The target was a SWIM-type domain-containing protein with this sequence: MATTEQTRCRHCHRILRSARSIALGYGPKCHGKIRKATAAQTGAHKPAAIEKARELIELGAITPLRGRRIFTVISSDGTSSYKTAAQGCTCPAGLKGRHVCYHRVAAQILTLAA

The starting design was an 83-residue minibinder: SRKFPEAAYDNAEIWRIIALMLGEHSLASKFMALMNAIKMFPSRERELLDMFKSIAAEMKKKRPNQAKGLNESIQEIEEIFNQ

Predicted starting complex, target first:
């Protein structure tokens, strides 16, 4: 790429310099906060939902839309995007409203880790 | 710190978006009006909280499956209001 080769932490946006941080997409402090916040979800949600939320975060498929509460999520096949927060989500499951979808779990993790 | 107006605005915004996606245009317009009121009068916290609760009550009647999420939004905003 001719413009920039800098990788930034997906959480705090500081430039990442180590090979490990670049591969993770997070600096070690932010990654530690995310892991702690993920562990704090134990008991509040099904383990499968927590794992899917962790994977969504690790893939970088959830990013802040604005501020600290609303995020954009890319669907698994890459064809759709959703808006999600700790309290609600525009994905099909979120619009039905019967269950806390894993997108909301990811938003809860990122908000707590902030 | 502007904790209350930030929380109230962000919660109103996600519920405006959800209301739009559900086809609840009147509710979406009410959440938009609330977002504008928060920007214009951020220190009127009691009035803004009451407006949020009123719109949320209407939405809970029309979309009962969203009630838990709406109550979670109210709880966050109330906790900040009471600090």
């Amino acid at each position: 790429m001719a413009t920039t080769e800098q990788t930034r932490c997906r959480h705090c946006h500081r430039i990442l310099r180590s090979a490990r941080s670049i591969a993770l997409g997070y600096g070690p402090k932010c990654h530690g906060k995310i892991r702690k916040a993920t562990a704090a979800q134990t008991g509040a949600h099904k383990p499968a939902a927590i794992e899917k939320a962790r994977e969504l975060i690790e893939l970088g498929a959830i990013t802040p839309l604005r501020g600290r509460r609303i995020f954009t999520v890319i669907s698994s096949d890459g064809t759709s995007s959703y808006k999600t927060a700790a309290q609600g989500c525009t994905c099909p499951a979120g619009l039905k409203g019967r269950h806390v979808c894993y997108h909301r779990v990811a938003a809860q993790i990122l908000t707590l880790a902030a | 710190s502007r904790k209350f107006p930030e929380a109230a605005y962000d919660n109103a915004e996600i519920w405006r978006i959800i209301a739009l996606m559900l086809g609840e245009h009147s509710l979406a317009s009410k959440f938009m009006a609330l977002m504008n009121a928060i920007k214009m009068f951020p220190s009127r916290e009691r009035e803004l909280l009451d407006m949020f609760k009123s719109i949320a009550a209407e939405m809970k009647k029309k979309r009962p499956n969203q009630a838990k999420g709406l109550n979670e939004s109210i709880q966050e905003i109330e906790e900040i209001f009471n600090q």

The site on the target combined a basic patch (R66, R68 and R69, alongside I70), a stretch of strand and loop from K83 to T90, a helix-to-loop segment from G94 to R98, and the helical residue R104. The binder met this surface with helices 1 and 4. All structures and binding effects described here are computed estimates that experiments would have to confirm. Each round was compared with the parent sequence, meaning the best design up to that point.

Round 1 combined I18S and Q66L and ranked far worse than the starting design. In the binder, I18 on helix 1 had rested against target G88, while Q66 on helix 4 had hydrogen-bonded to the backbone of target G94 and L95. Serine offers less nonpolar surface and a leucine side chain cannot hydrogen-bond, but the variant had no reliable pose, and neither mutation could be singled out.

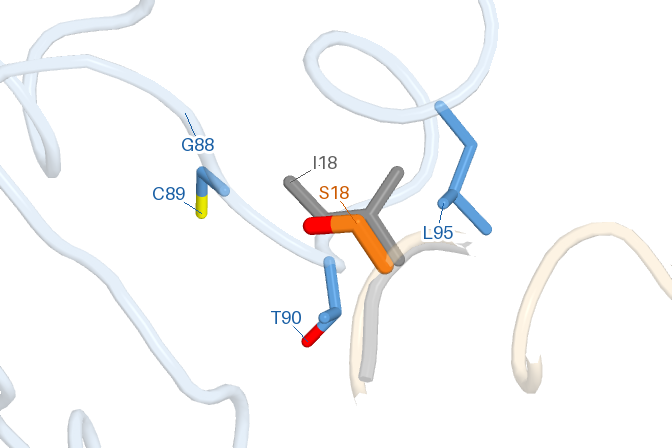
I18S laid onto the earlier pose near target G88, C89, T90 and L95, with the old side chain gray, the new one orange and target residues blue. Throughout, dashed lines are the polar contacts of just the one model drawn; only those that persist from model to model count as bonds in the text.

In round 2, E6R with E13D underperformed in silico. On helix 1, E6 had only grazed target R69, whereas E13 had formed a salt bridge with target R66 and lain against I70. The variant could not be placed with confidence, leaving its contacts unknown.

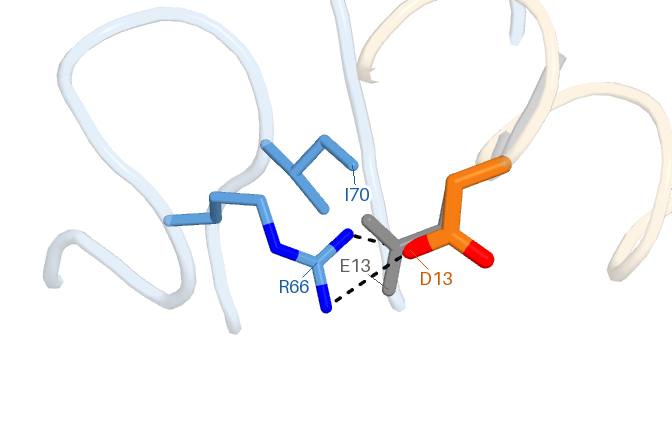
E13D beside target R66 and I70.

Round 3 paired A7D with N65E and was predicted to weaken binding greatly. A7 on helix 1 had scarcely reached target R69, while N65 on helix 4 had hydrogen-bonded to the backbone of target K96 and leaned on G97. No dependable pose emerged, but adding acids evidently did not guarantee a better match to this basic site.

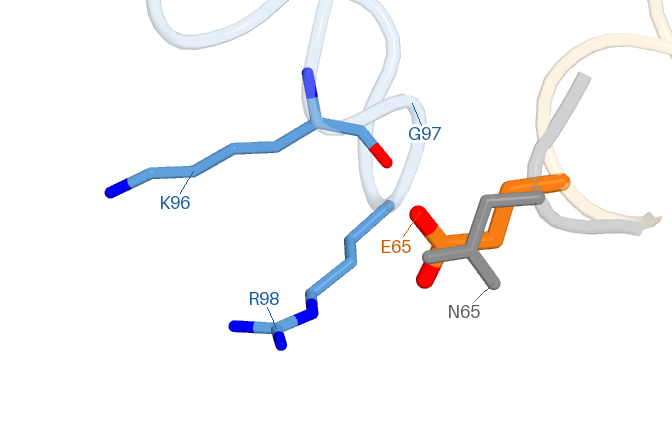
N65E laid onto the earlier pose, with target K96, G97 and R98.

E13D alone, in round 4, ranked worse than the parent sequence. Aspartate keeps the charge but is one methylene shorter, so it may have struggled to reach target R66 and I70. The model was too uncertain to confirm this.

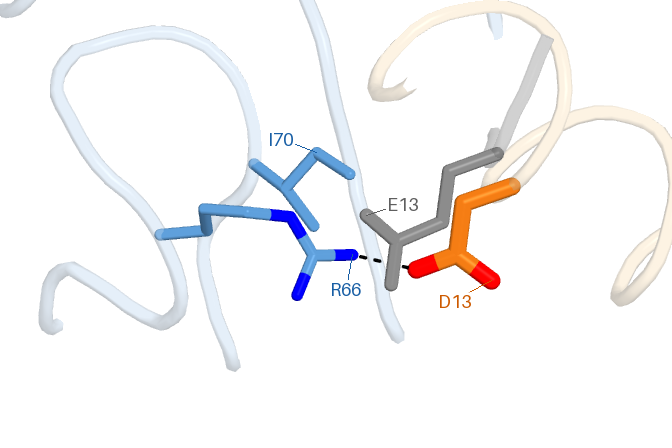
E13D with target R66 and I70.

Round 5 introduced L22Q and S73N, which together were computed to be highly unfavorable. L22 on helix 1 had made a hydrophobic contact with target L95, and S73 on helix 4 had just brushed target Q87. A polar amide plausibly suited L95 poorly, although the pose was unresolved and the mutations were not separated.

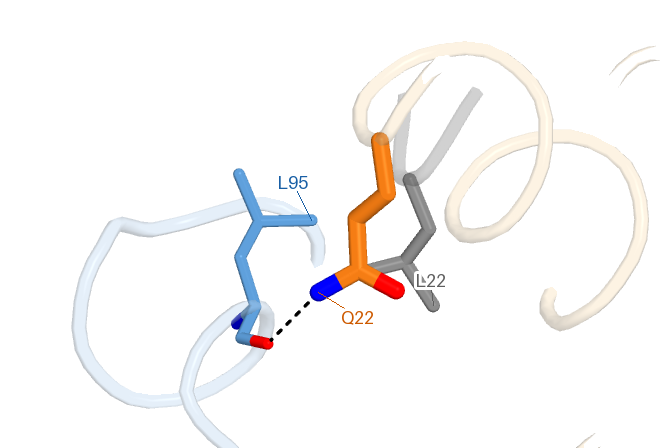
L22Q next to target L95.

With Q66T, the round 6 variant was expected to be a much weaker binder. Threonine is polar but short and branched, and probably could not reach the backbone of target G94 and L95 as glutamine had. There was no trustworthy pose to check this against.

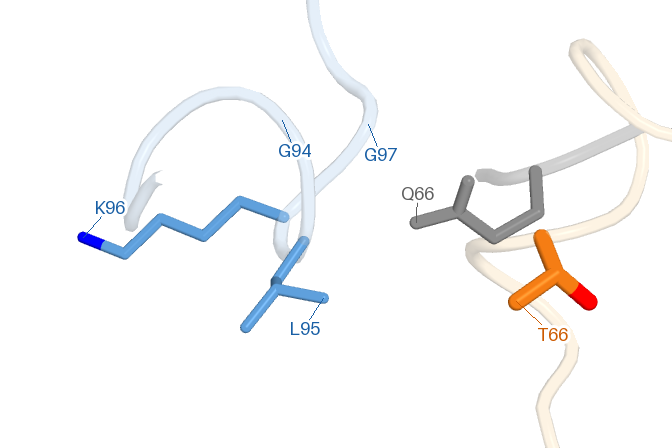
Q66T near target G94, L95, K96 and G97.

Y9K and I18Y, in round 7, underperformed by a wide margin in silico. Y9 on helix 1 had lain along target R66, where lysine might be repelled, and tyrosine may have been too bulky for the space I18 filled over target G88. Without a settled pose, either explanation remained possible.

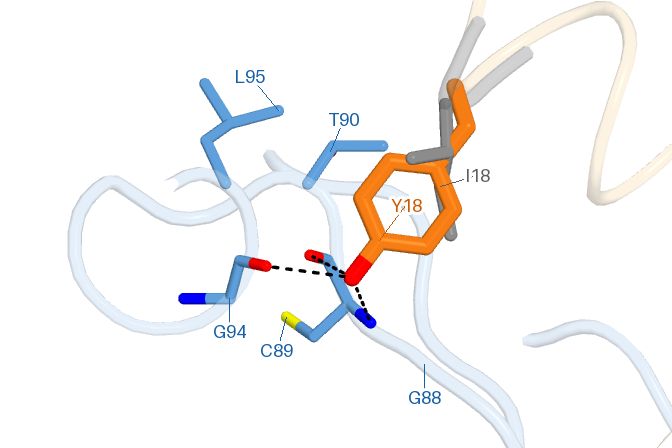
I18Y among target G88, C89, T90, G94 and L95.

Round 8 made I17S in the still unchanged starting design and ranked far better, becoming the new parent sequence. The isoleucine on helix 1 had simply rested against target K83, while serine kept that contact and added a hydrogen bond. Binder E13 gained a salt bridge to the same lysine, and binder I14 traded target I70 for T84 and G88. A small polar residue seemed to suit the charged lysine and let neighboring side chains settle around it.

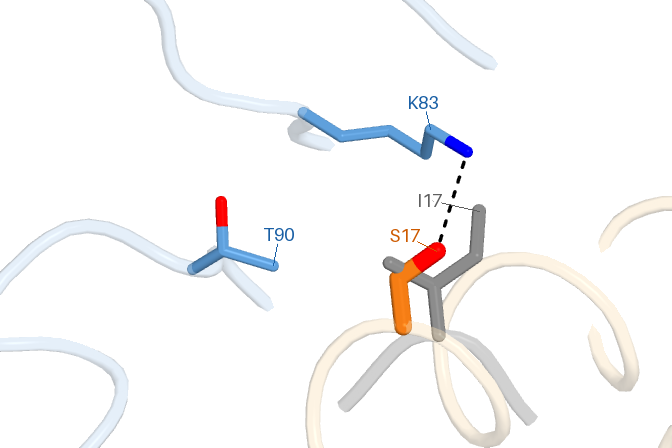
I17S with target K83 and T90.

A7V, in round 9, left predicted binding essentially unchanged and was not kept. Valine made fuller contact with target R69 than alanine had, but the added contact brought no evident benefit.

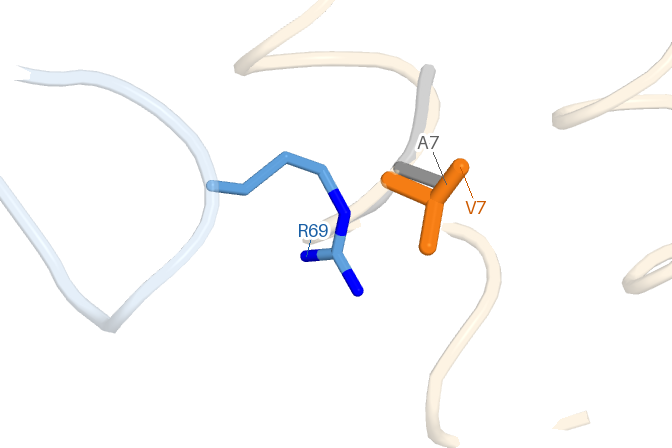
A7V beside target R69.

In round 10, E72F was computed to be unfavorable. E72 on helix 4 had touched target Q87 and formed a salt bridge with R104. Phenylalanine lay against target A86 and Q87, and binder N11 gained a hydrogen bond to Q87, but these apparently did not repay the lost charge pair.

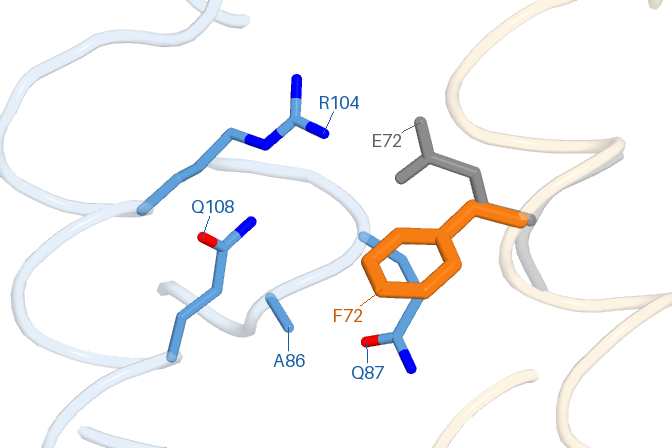
E72F with target A86, Q87, R104 and Q108.

Round 11 combined Y9H and I14E and ranked far worse. Y9 had contacted target R66, and I14, also on helix 1, had nestled against target K83, T84, A85 and G88. Burying a carboxylate there would probably be costly, though the variant lacked a credible pose and histidine may have contributed.

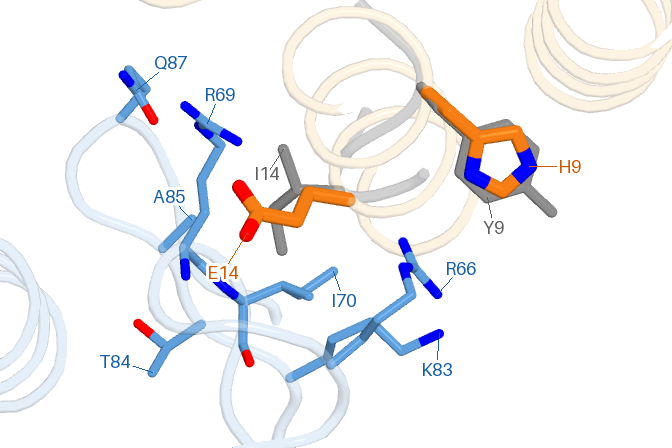
I14E and Y9H laid onto the earlier pose, with target R66, R69, I70, K83, T84, A85 and Q87.

S17T with N65H, in round 12, was predicted to weaken binding sharply. Threonine preserved the hydrogen bond to target K83 and also touched T90. Histidine stayed against target G97 and formed a hydrogen bond with R98, but gave up the one to the K96 backbone. That loss was a plausible cause, although a cost from threonine could not be excluded.

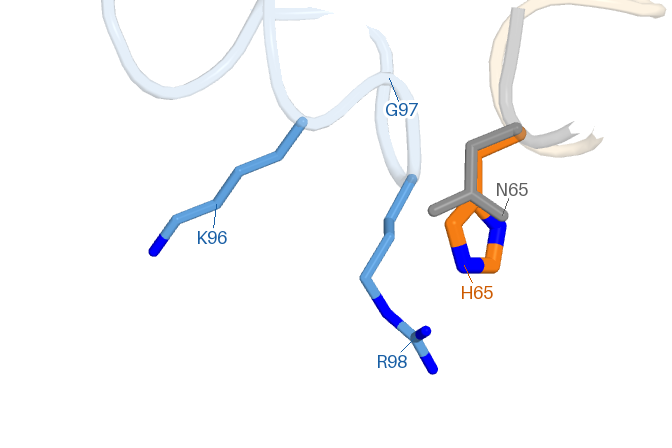
N65H near target K96, G97 and R98.

Round 13 tried L22W, which underperformed in silico. Tryptophan kept the contact with target L95 and added a hydrogen bond to its backbone, while binder E72 lost contact with target Q87. The large ring may have disturbed the fit, but the contacts gave no clear explanation.

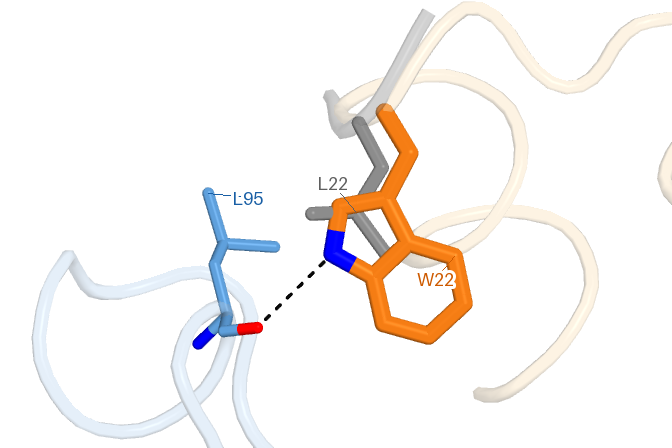
L22W beside target L95.

In round 14, K3E with E76D outperformed the parent sequence in silico, and both were carried forward. On helix 1, K3 had made no lasting target contact, and E3 lightly touched target R68. On helix 4, D76 kept the salt bridge to target R69 but lost the hydrogen bond to Q87, which binder S73 now leaned on. Binder D10 lost its salt bridge to target R69, and binder E13 its contact with target I70. More negative charge near the basic patch may have helped, but neither mutation was tested alone.

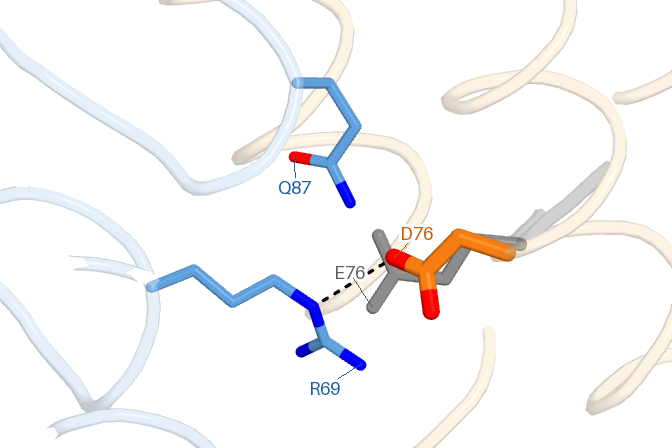
E76D with target R69 and Q87.

A7T and E13N, in round 15, were computed to be strongly unfavorable. The binder shifted position, leaving T7 without a steady partner and breaking the salt bridge from D76 to target R69. Where E13 had paired with target R66 and K83, N13 only skimmed target R10. Removing that charge may have unmoored helix 1, although A7T could have shared the blame.

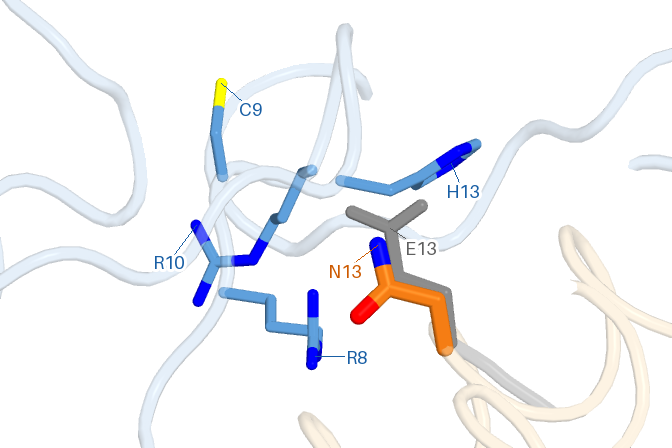
E13N with the old binder laid onto the new pose, near target R8, C9, R10 and H13.

Round 16 brought I14Q and Q66Y, and the variant was expected to be a far weaker binder. It put a polar group where I14 had covered target K83, T84, A85 and G88, and a bulky ring where Q66 had bonded to the target backbone at G94 and L95. No reliable pose was found, and either change could have been responsible.

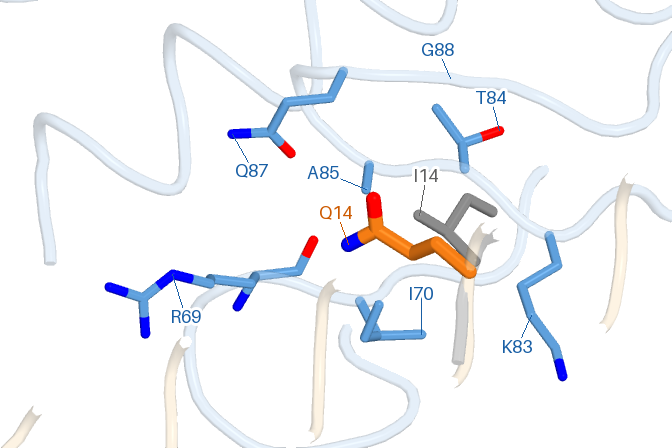
I14Q laid onto the earlier pose, with target R69, I70, K83, T84, A85, Q87 and G88.

L22I, in round 17, ranked about level with the parent sequence and was not adopted. Isoleucine maintained the hydrophobic contact with target L95, which binder I18 now also reached. At target K83, binder E13 gained close packing as S17 lost it, and these adjustments appeared to balance out.

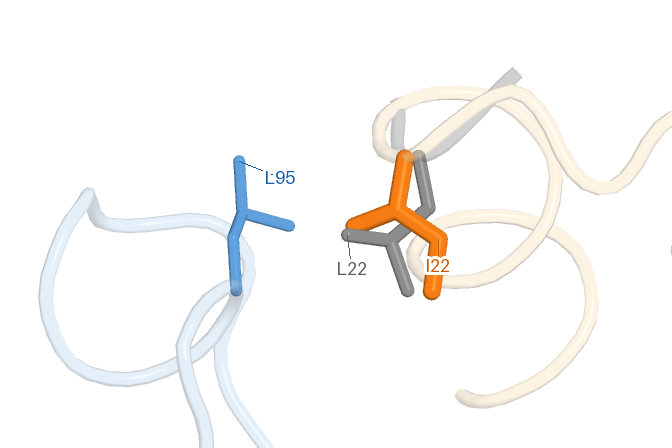
L22I next to target L95.

In round 18, N65L was predicted to weaken binding substantially. Leucine lost the hydrogen bond to the target K96 backbone and made only glancing contact with K96, G97 and R98. Binder Q66 also switched a backbone hydrogen bond from target G94 to K96. Because leucine is close to asparagine in size, the result suggested that the amide itself mattered.

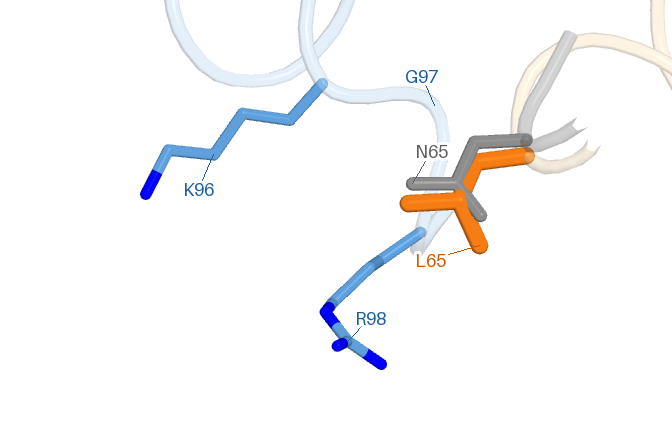
N65L with target K96, G97 and R98.

Round 19 tested N11Q, which was computed to be roughly neutral and was not retained. N11 on helix 1 had hardly reached target R69 and Q87, whereas glutamine lay against Q87 and hydrogen-bonded to it. Target R69 swapped its salt bridge from binder D76 to E3 and gained contact with A7, while binder E13 regained target I70. The rearrangement brought no apparent net gain.

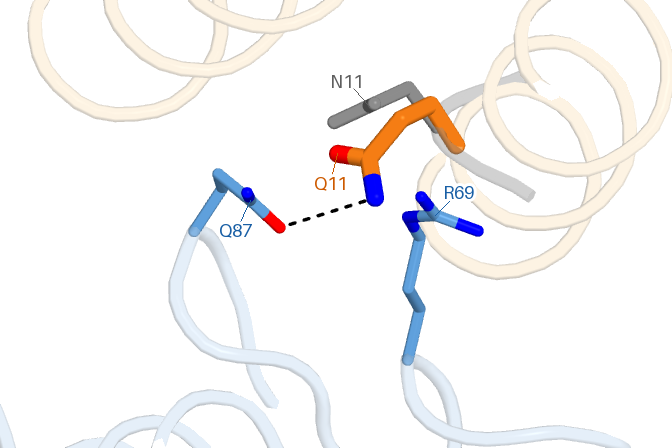
N11Q near target R69 and Q87.

The best design overall came from round 14 and carried K3E, I17S and E76D. It ranked far better than the start and had a confidently predicted interface. Its sequence was: SREFPEAAYDNAEIWRSIALMLGEHSLASKFMALMNAIKMFPSRERELLDMFKSIAAEMKKKRPNQAKGLNESIQDIEEIFNQ

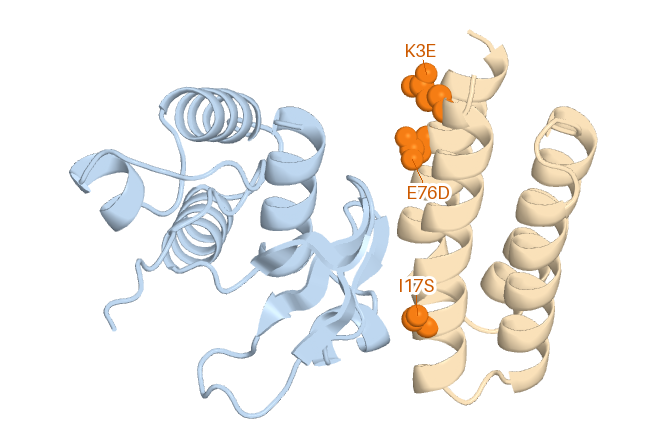
The final complex, with the target pale blue, the binder pale orange and the side chains of K3E, I17S and E76D as orange spheres.

The predictions favored a binder with a nonpolar center flanked by well-placed polar and acidic groups. On helix 1, I14 and I18 covered the target strand around G88, M21 and L22 met target L95, and Y9 lay along target R66. Binder position 22 accepted leucine or isoleucine but did worse with tryptophan. The clearest single gain came from serine at position 17, a small hydrogen-bonding partner for target K83. On helix 4, the amides of N65 and Q66 were preferred against the target backbone from G94 to K96.

Around that center, the models favored acids facing the target's basic residues: binder D10 at target R66, a full-length glutamate at position 13 for target R66 and K83, E72 at target R104, and an acid at position 76 for target R69. They disfavored shortening E13, replacing E72 with an aromatic ring, or removing the amide at position 65 or 66. Polar residues at 14, and serine or tyrosine at 18, also looked risky, though these appeared only in paired mutations. Extra contact at binder positions 7 and 11 offered no clear predicted advantage.